Antibody variants against a TfoX N-terminal domain-containing protein

The target is a TfoX N-terminal domain-containing protein from Bacteroidota, possibly a single domain of it: MAYDEDLEKRLDAALNVFQKSISNYLSKKKMFGGLAIMYKGKMTVGIVKNDLMVRVVEGKMKDILKMDSVRPMDFTNRPLKEFIYVSSDGFKTEEELQNWIELGIEHAQNKLKQ

The starting antibody Fv, numbered sequentially along each chain, is: VH: QVQLQESGPGLVKPSETLSLTCTVSGFPIFFQRWHWVRQAPGKGLEWLGVIVTDGSSSYNTPFTSRLTISVDTSKNQFSLKLSSVTAADTAVYYCARKTTLLGLHWGQGTLVTVSS VL: EIVLTQSPDFQSVTPKEKVTITCRASQSIIDDLHWYQQKPDQSPKLLIKHAYTLQSGIPSRFSGSGSGTDFTLTINSLEAEDAATYYCQQGLSDPWTFGQGTKLEIK

The two are predicted to dock like this:
């Protein structure tokens, strides 16, 4: 198992609380080593091992990276813009998890406006 | 759980500036839309304006010349200043958080009376 | 600016009856419609957000429905404590706007 199945169950529950205008366009996509949630074909959040992966609009990155539970995704010694990892301390409550999912959906909606 | 609490003077003299602060707990203020709303006695609810953490703001048209909304991320607070007040500005003032999707949270409200 | 029009403005209702209050938006607000209850000398209380999501601590006799421009708040089996003024509110676009209110009284 390449990712936290309990976190997947929490994620499934959190997706069900969104209004129909959003939830009708959410889907899961299993990937090598992880899981991603798609909104109209754009990635929003994902699970990598025990961490939450979140896409965040560039304008919010500076402030979000100040949080102790957040680190940038650095794949090749260069941080990927608009991607973060959130450790479990950053989504202990269901409300916290829902807020991260909202940020991922916001990113997808912003991309779709192009 | 996100909680919002308004604070500030309950009495303001006419022509002076009304100043209120909303203290946010349970979530960092960094990246949400933060609103002020008021309700005058016997009247309906009136939206005053919004600020986003990056400092951008939008004010309801009647208030554009008198209203300033600001944010202090280090204190996890956002504030309202309404200049040149009259008795018509007497109201209960509420702060609120709105996200695009799920979040809609209100403070308890604080009464501000404009009187000599 | 999006105008919200409630109906009726006033309704006198017998306990245990079903009450329906409508809110119509001047343009589509998708499902960004919220319902509040306000009793005299009290702050407004959020009952339902996003058309149909019942808030914690609100009795299950309250429900909401609708999307687009037409929305309904329903109180199944009205209780005396439900006498209040009810407001709808949209938060899709700035400025937020509110319905004019519906006052419910007990016969």
């Amino acid at each position: 198992m390449a990712y936290d199945e309990d976190l997947e169950k929490r994620l499934d529950a959190a997706l069900n609380v969104f209004q129909k205008s959003i939830s009708n366009y959410l889907s899961k996509k299993k990937m090598f080593g992880g899981l991603a949630i798609m909104y109209k074909g754009k990635m929003t959040v994902g699970i990598v091992k025990n961490d939450l992966m979140v896409r965040v609009v560039e304008g919010k990155m500076k402030d979000i990276l100040k949080m102790d539970s957040v680190r940038p995704m650095d794949f090749t010694n260069r941080p990927l813009k608009e991607f973060i990892y959130v450790s479990s301390d950053g989504f202990k409550t269901e409300e916290e998890l829902q807020n991260w999912i909202e940020l991922g959906i916001e990113h997808a909606q912003n991309k779709l406006k192009q | 759980q996100v909680q919002l609490q308004e604070s500030g003077p309950g009495l303001v003299k006419p022509s002076e500036t009304l100043s209120l602060t909303c203290t946010v707990s349970g979530f960092p203020i960094f990246f949400q839309r933060w609103h002020w709303v008021r309700q005058a006695p016997g009247k309906g609810l009136e939206w005053l304006g919004v600020i986003v953490t990056d400092g951008s703001s939008s004010y309801n048209t009647p208030f554009t010349s008198r209203l300033t909304i600001s944010v202090d991320t280090s204190k996890n607070q956002f504030s309202l200043k309404l200049s040149s007040v009259t008795a018509a500005d007497t109201a209960v003032y509420y702060c609120a958080r709105k996200t695009t999707l799920l979040g809609l949270h209100w403070g308890q409200g604080t009464l501000v009376t404009v009187s000599s | 600016e999006i105008v919200l029009t409630q109906s009726p403005d006033f309704q006198s209702v017998t306990p245990k009856e079903k009450v329906t209050i409508t809110c119509r938006a001047s343009q589509s607000i998708i499902d960004d419609l919220h319902w509040y209850q306000q009793k005299p000398d009290q702050s407004p209380k959020l009952l339902i957000k996003h058309a149909y999501t019942l808030q914690s601590g609100i009795p299950s006799r309250f429900s909401g429905s609708g999307s687009g421009t037409d929305f309904t708040l329903t109180i199944n089996s009205l209780e005396a404590e439900d006498a209040a003024t009810y407001y709808c509110q949209q938060g899709l676009s700035d400025p937020w706007t509110f319905g004019q209110g519906t006052k419910l009284e007990i016969k």

All structures and binding effects described here are computed, not measured.

The first mutant is heavy-chain G103→K + light-chain H50→T. In the starting design, our initial reference, the glycine only grazes target E102, while the histidine rests against target Q19. Predicted binding is reduced. The mutant cannot be placed reliably on the target, so there are no contacts to interpret, and neither swap can be blamed alone.

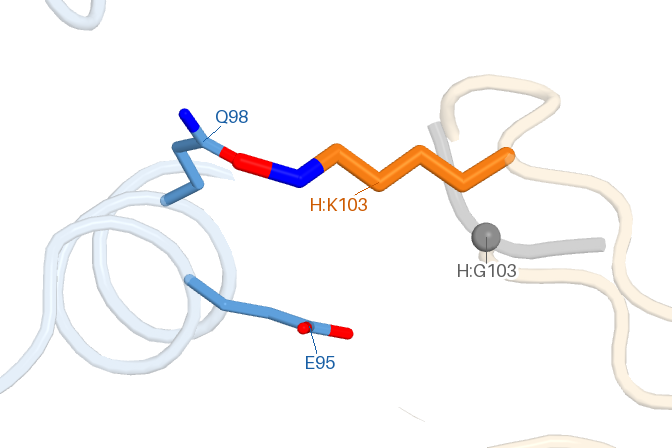
Heavy-chain G103→K near target E95 and Q98, with the old residue in gray, the new one in orange and target residues in blue. Throughout, dashed lines are the polar contacts of just the one model drawn; the text follows the consensus of the predictions, so the two can differ.

Heavy-chain L102→Y changes a leucine in the CDR-H3 loop that lies against target V17, F18, Q98 and E102, with its backbone hydrogen-bonded to E102. This mutant is predicted to bind far more weakly. No dependable pose emerges, but tyrosine's rigid ring may be too bulky for the space leucine occupies.

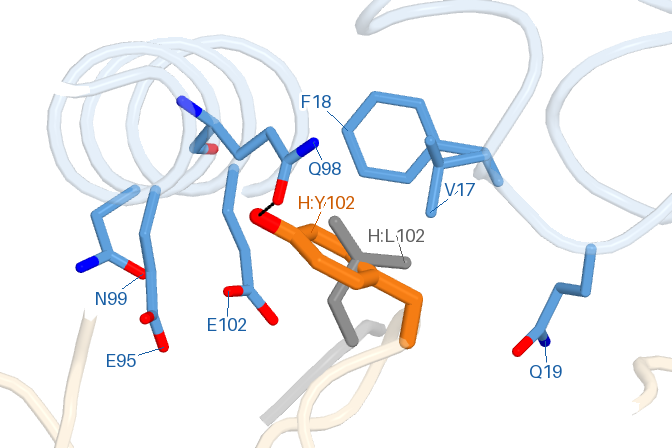
Heavy-chain L102→Y beside target V17, F18, Q98 and E102.

Heavy-chain F31→N + L102→W replaces the same leucine along with a CDR-H1 phenylalanine, which touches target K60, I64 and L103 and makes a backbone hydrogen bond to K60. Computed binding goes down sharply, and the pose is uncertain. Crowding by tryptophan, loss of the phenylalanine's nonpolar surface, or both could be responsible.

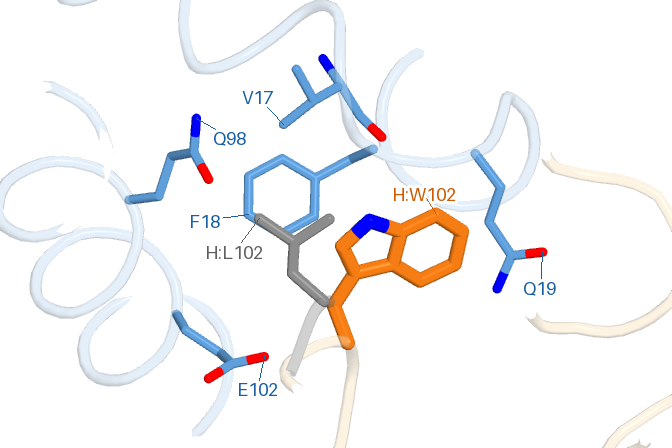
Heavy-chain L102→W among target V17, F18, Q98 and E102.

Heavy-chain T100→L alters a CDR-H3 threonine that only brushes target Q19 and E102. Predicted binding is improved, and this mutant becomes the reference. The leucine lies against target E106 and its backbone hydrogen-bonds to E102, while light-chain Y52 gains contact with target K20. The longer, nonpolar side chain probably covers helix surface that threonine leaves unused, since even glutamate offers a hydrocarbon stem.

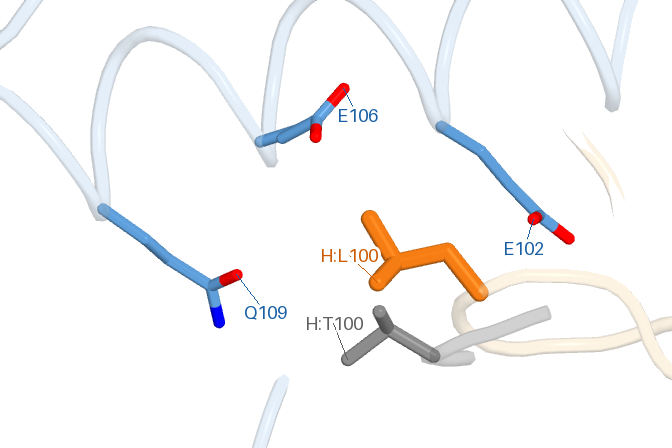
Heavy-chain T100→L with target E102, E106 and Q109.

Next door, heavy-chain L101→F replaces a leucine that contacts target F18, I22, E102 and I105 and bonds to E102 through its backbone. The mutant is predicted to bind more tightly, so the swap is carried forward. Phenylalanine keeps those contacts, reaches target Q109 and adds a backbone hydrogen bond to Q19. Elsewhere, light-chain Y52 gains a hydrogen bond to the backbone of target K20, and heavy-chain H105 loses one to target E95. The broad ring likely fills this largely hydrophobic patch more completely.

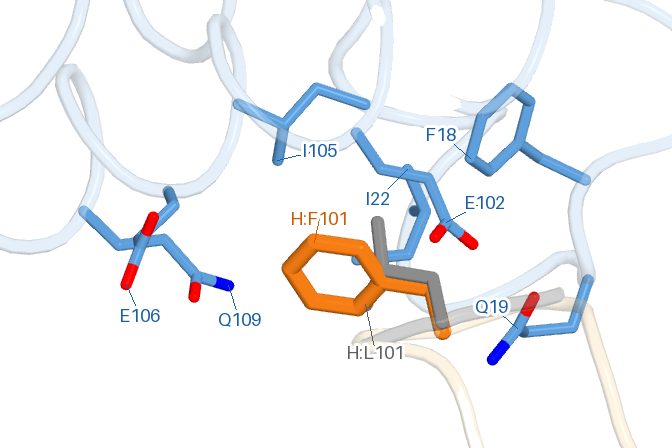
Heavy-chain L101→F amid target F18, I22, I105 and Q109.

Heavy-chain L100→I changes a leucine that now touches target E102, L103 and E106, with a backbone bond to E102. Predicted binding is essentially unchanged, and the reference keeps leucine. Isoleucine makes the same contacts, suggesting that either branching pattern suits this surface. Heavy-chain R97 gains a hydrogen bond to target N99, and heavy-chain F101 reaches target E106, without evident benefit.

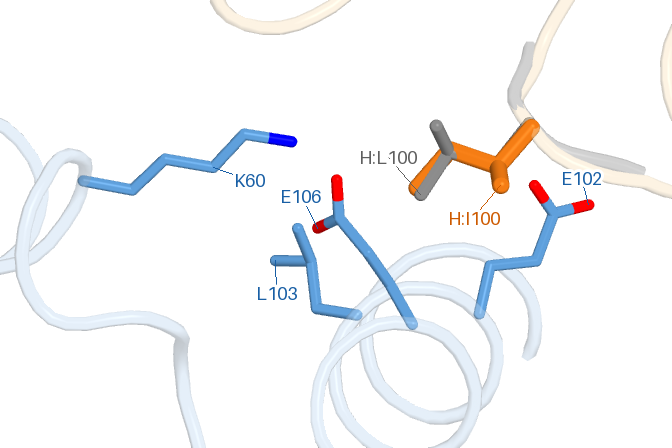
Heavy-chain L100→I near target E102, L103 and E106.

Light-chain H50→S shortens the CDR-L2 residue that rests against target Q19. Predicted binding is weaker. Serine scarcely reaches the glutamine, and light-chain Y52 loses its hydrogen bond to the backbone of target K20. The histidine ring may both supply contact and help hold this target loop against the light chain.

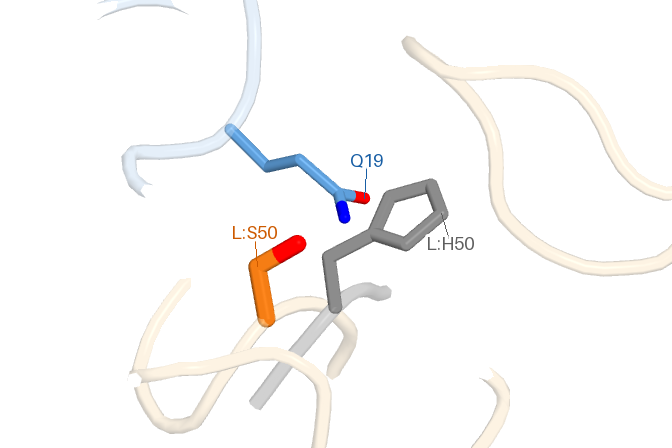
Light-chain H50→S beside target Q19.

Heavy-chain T99→N replaces a CDR-H3 threonine that hydrogen-bonds to target E102. Computed binding goes down. Yet the asparagine keeps that bond, leans against the glutamate and also bonds to target N99. The contacts do not explain the loss, a reminder that an added hydrogen bond need not improve a design.

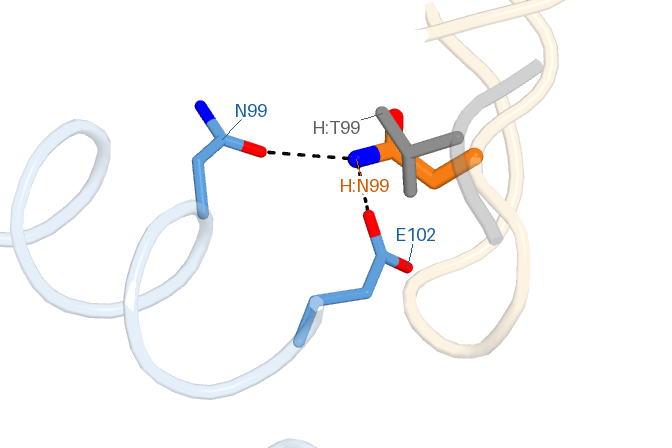
Heavy-chain T99→N with target N99 and E102.

Heavy-chain T99→R + L100→I changes that same threonine and the leucine lying along target E102, L103 and E106. This mutant is expected to be a weaker binder. Arginine hydrogen-bonds to target Q98 instead of E102, while isoleucine retains the leucine's contacts except target L103. Because isoleucine alone makes little difference, arginine is the likelier cause, perhaps being too long to meet the glutamate from here despite its opposite charge.

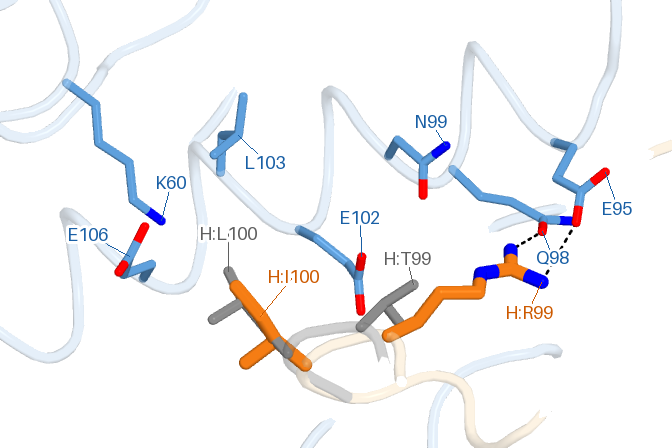
Heavy-chain T99→R + L100→I near target Q98, E102, L103 and E106.

Heavy-chain F101→V exchanges the ring that contacts target F18, I22, E102, I105 and Q109 for a short, branched side chain. Predicted binding is reduced. Valine still touches target F18, I22 and E102, but loses I105, Q109 and the backbone bond to Q19. It appears too short to span the patch, although it is hydrophobic.

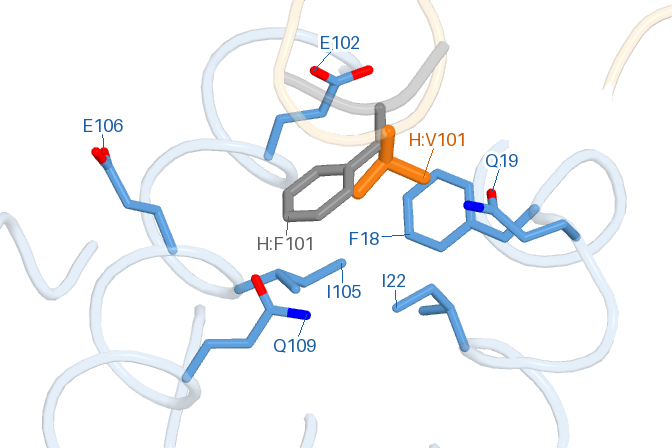
Heavy-chain F101→V among target F18, I22, I105 and Q109.

Heavy-chain F101→M + L102→G replaces that ring together with the leucine seated against target V17, F18, Q98 and E102. The mutant is predicted to bind much more weakly. The antibody shifts, with methionine moving onto target V17, F18 and Q98 and glycine making no lasting contact. Light-chain D31 also loses its hydrogen bond to target S21. Methionine seems to take over the leucine's site at the cost of the ring's, though this pair cannot separate the swaps' effects.

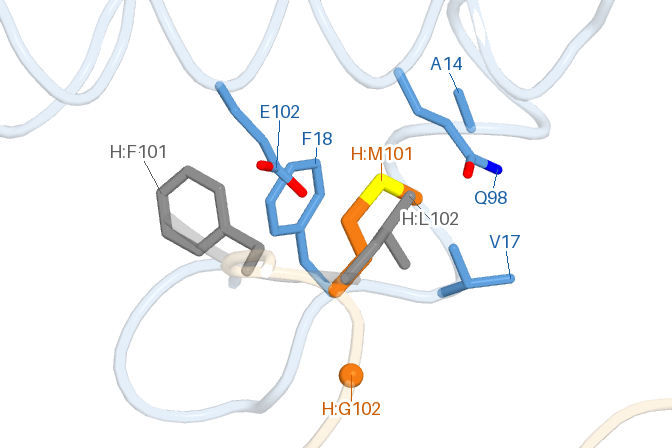
Heavy-chain F101→M + L102→G near target V17, F18 and Q98, with the old binder laid onto the new pose.

Heavy-chain F101→M alone replaces the ring spanning target F18, I22 and I105 while leaving the neighboring leucine intact. Computed binding again goes down steeply. The pose shifts and methionine moves to target V17, F18 and Q98, so glycine is not needed for this rearrangement. Heavy-chain T99 loses its bond to target E102, and heavy-chain L100 leaves target E106. A flexible, unbranched side chain may lack the shape that keeps the loop in register.

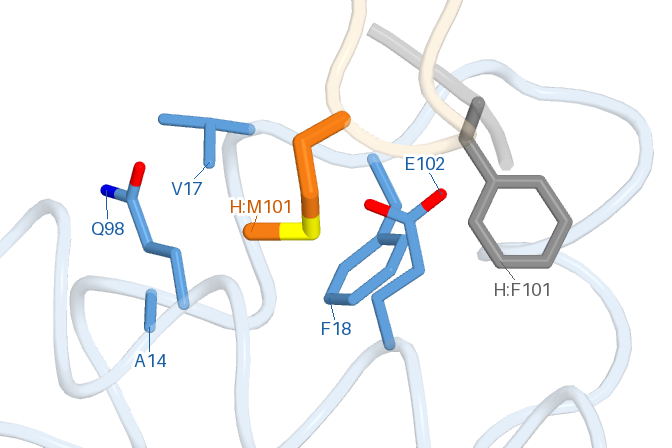
Heavy-chain F101→M near target V17, F18 and Q98, with the old binder overlaid on the new pose.

Heavy-chain L102→F + light-chain I30→F changes the leucine beside target V17 and F18 and a CDR-L1 isoleucine that only skims target S21. Predicted binding is far weaker, and no trustworthy placement is found. The tyrosine result suggests that a ring fits poorly at heavy-chain position 102, but the light-chain swap may also contribute.

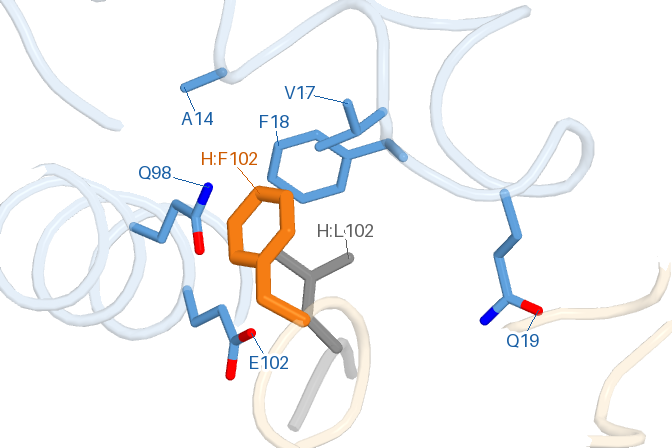
Heavy-chain L102→F beside target V17, F18, Q98 and E102.

Heavy-chain F101→S puts a small polar residue where the ring meets target F18, I22, E102, I105 and Q109. The mutant is predicted to bind more weakly. In a shifted pose, serine touches only target F18, and heavy-chain T99 loses its bond to target E102. Lost hydrophobic contact is a plausible cause, though the contacts do not show why serine costs less than methionine.

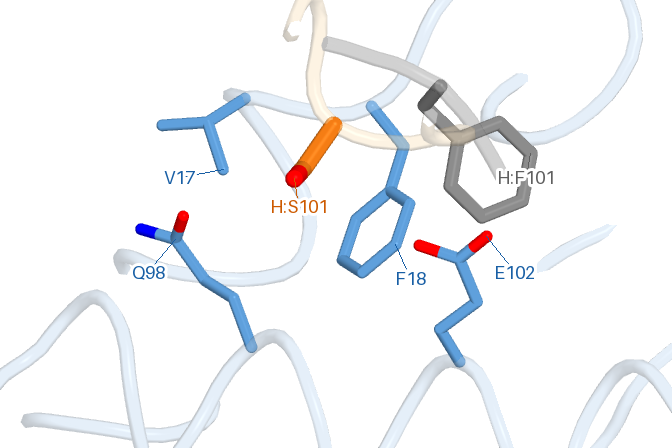
Heavy-chain F101→S near target V17, F18, Q98 and E102, with the old binder superimposed on the new pose.

Heavy-chain F27→S + R97→Y replaces a CDR-H1 phenylalanine lying against target E96 and N99 and a CDR-H3 arginine that, in the current reference, forms a salt bridge with target E95. Computed binding goes up, and both swaps enter the reference. Each new residue makes only glancing contact with target N99. The contacts therefore do not account for the gain, and neither swap can be credited separately.

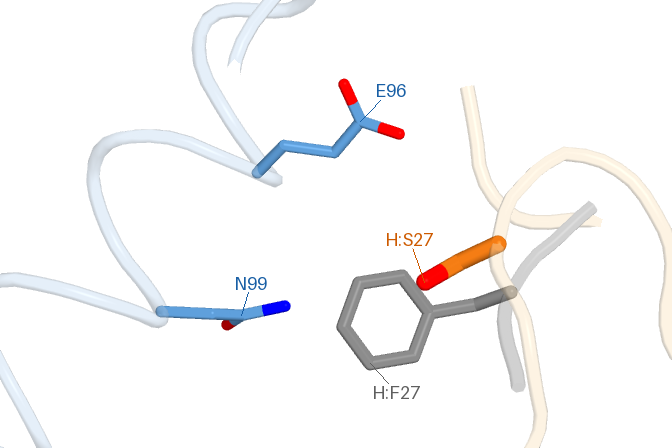
Heavy-chain F27→S with target E96 and N99.

Heavy-chain F31→H changes the CDR-H1 ring that now rests against target K60, D63 and I64. This mutant is expected to be a much weaker binder. The antibody moves, leaving histidine with just a faint contact to target K60. A smaller, more polar ring probably suits the target's isoleucine and the hydrocarbon stem of its lysine less well.

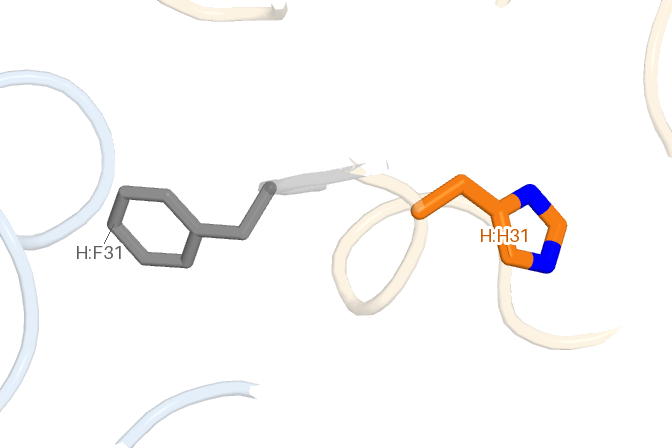
Heavy-chain F31→H, with the old binder laid onto the new pose and no target residue close enough to draw.

Heavy-chain L102→D introduces a negative charge where leucine touches target V17, F18 and Q98 and bonds through its backbone to E102. Predicted binding is reduced. Aspartate finds no stable contact with the target. Its carboxylate is likely a poor match for both the nonpolar surface and the nearby glutamate.

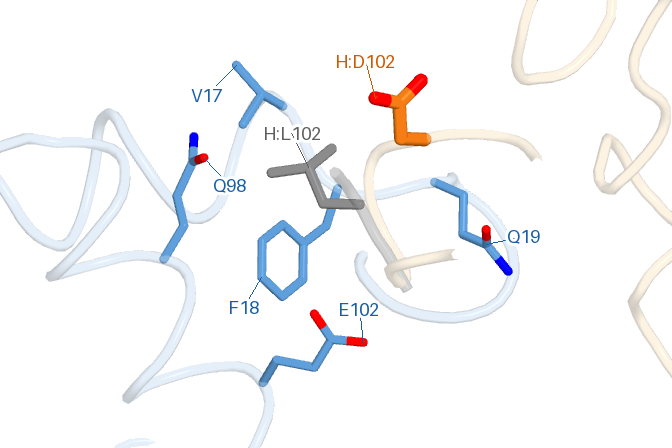
Heavy-chain L102→D near target V17, F18, Q98 and E102.

Heavy-chain F101→V is now made in the updated reference, where the ring still contacts target F18, I22, E102, I105 and Q109. Predicted binding is weaker here too. Valine keeps only target F18 and E102, including the backbone bond to the latter, which supports the idea that it cannot cover the patch.

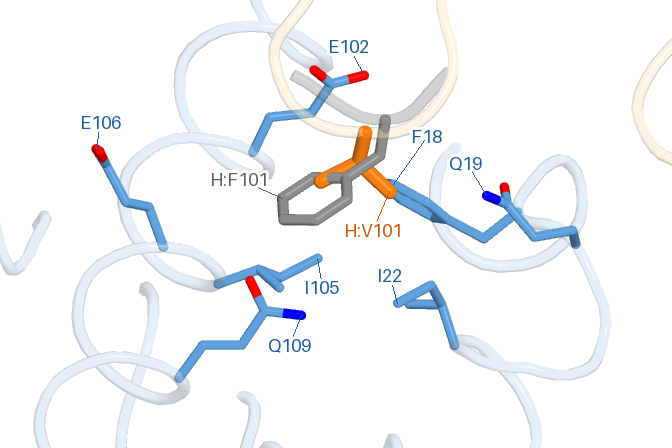
Heavy-chain F101→V with target F18, I22, E102 and I105.

The best design overall carries heavy-chain F27→S + R97→Y + T100→L + L101→F, with the light chain unchanged. It is predicted to bind far more tightly than the start, and its interface is modelled with moderate confidence. Its sequence is: VH: QVQLQESGPGLVKPSETLSLTCTVSGSPIFFQRWHWVRQAPGKGLEWLGVIVTDGSSSYNTPFTSRLTISVDTSKNQFSLKLSSVTAADTAVYYCAYKTLFLGLHWGQGTLVTVSS VL: EIVLTQSPDFQSVTPKEKVTITCRASQSIIDDLHWYQQKPDQSPKLLIKHAYTLQSGIPSRFSGSGSGTDFTLTINSLEAEDAATYYCQQGLSDPWTFGQGTKLEIK

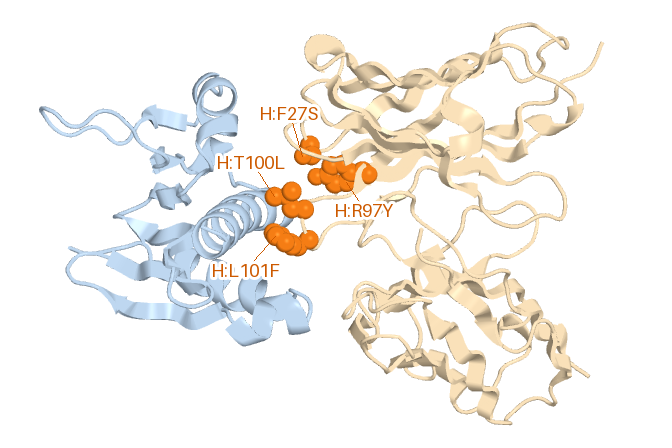
The whole final complex, with the target in pale blue, the binder in pale orange and side chains that differ from the start as orange spheres.

The predictions favor a hydrophobic CDR-H3 tip, heavy-chain positions 100 to 102, whose backbone hydrogen-bonds to target E102. Position 100 suits leucine or isoleucine against target E106. Position 101 does best with phenylalanine, spanning target F18, I22, I105 and Q109; leucine, valine, serine and especially methionine fare worse. Position 102 favors leucine against target V17, F18 and Q98. Tyrosine and aspartate are best avoided there, as probably are other rings and glycine, though those appear only alongside other swaps.

Around that tip, the predictions favor threonine over asparagine or arginine at heavy-chain position 99, bonded to target E102, and phenylalanine over histidine at heavy-chain position 31, against target K60 and I64. Light-chain H50 is preferred to serine beside target Q19, while light-chain D31 and Y52, neither of them varied, hydrogen-bond to target S21 and K20 respectively. Heavy-chain S27 and Y97 are favored as a pair, for reasons the contacts leave open.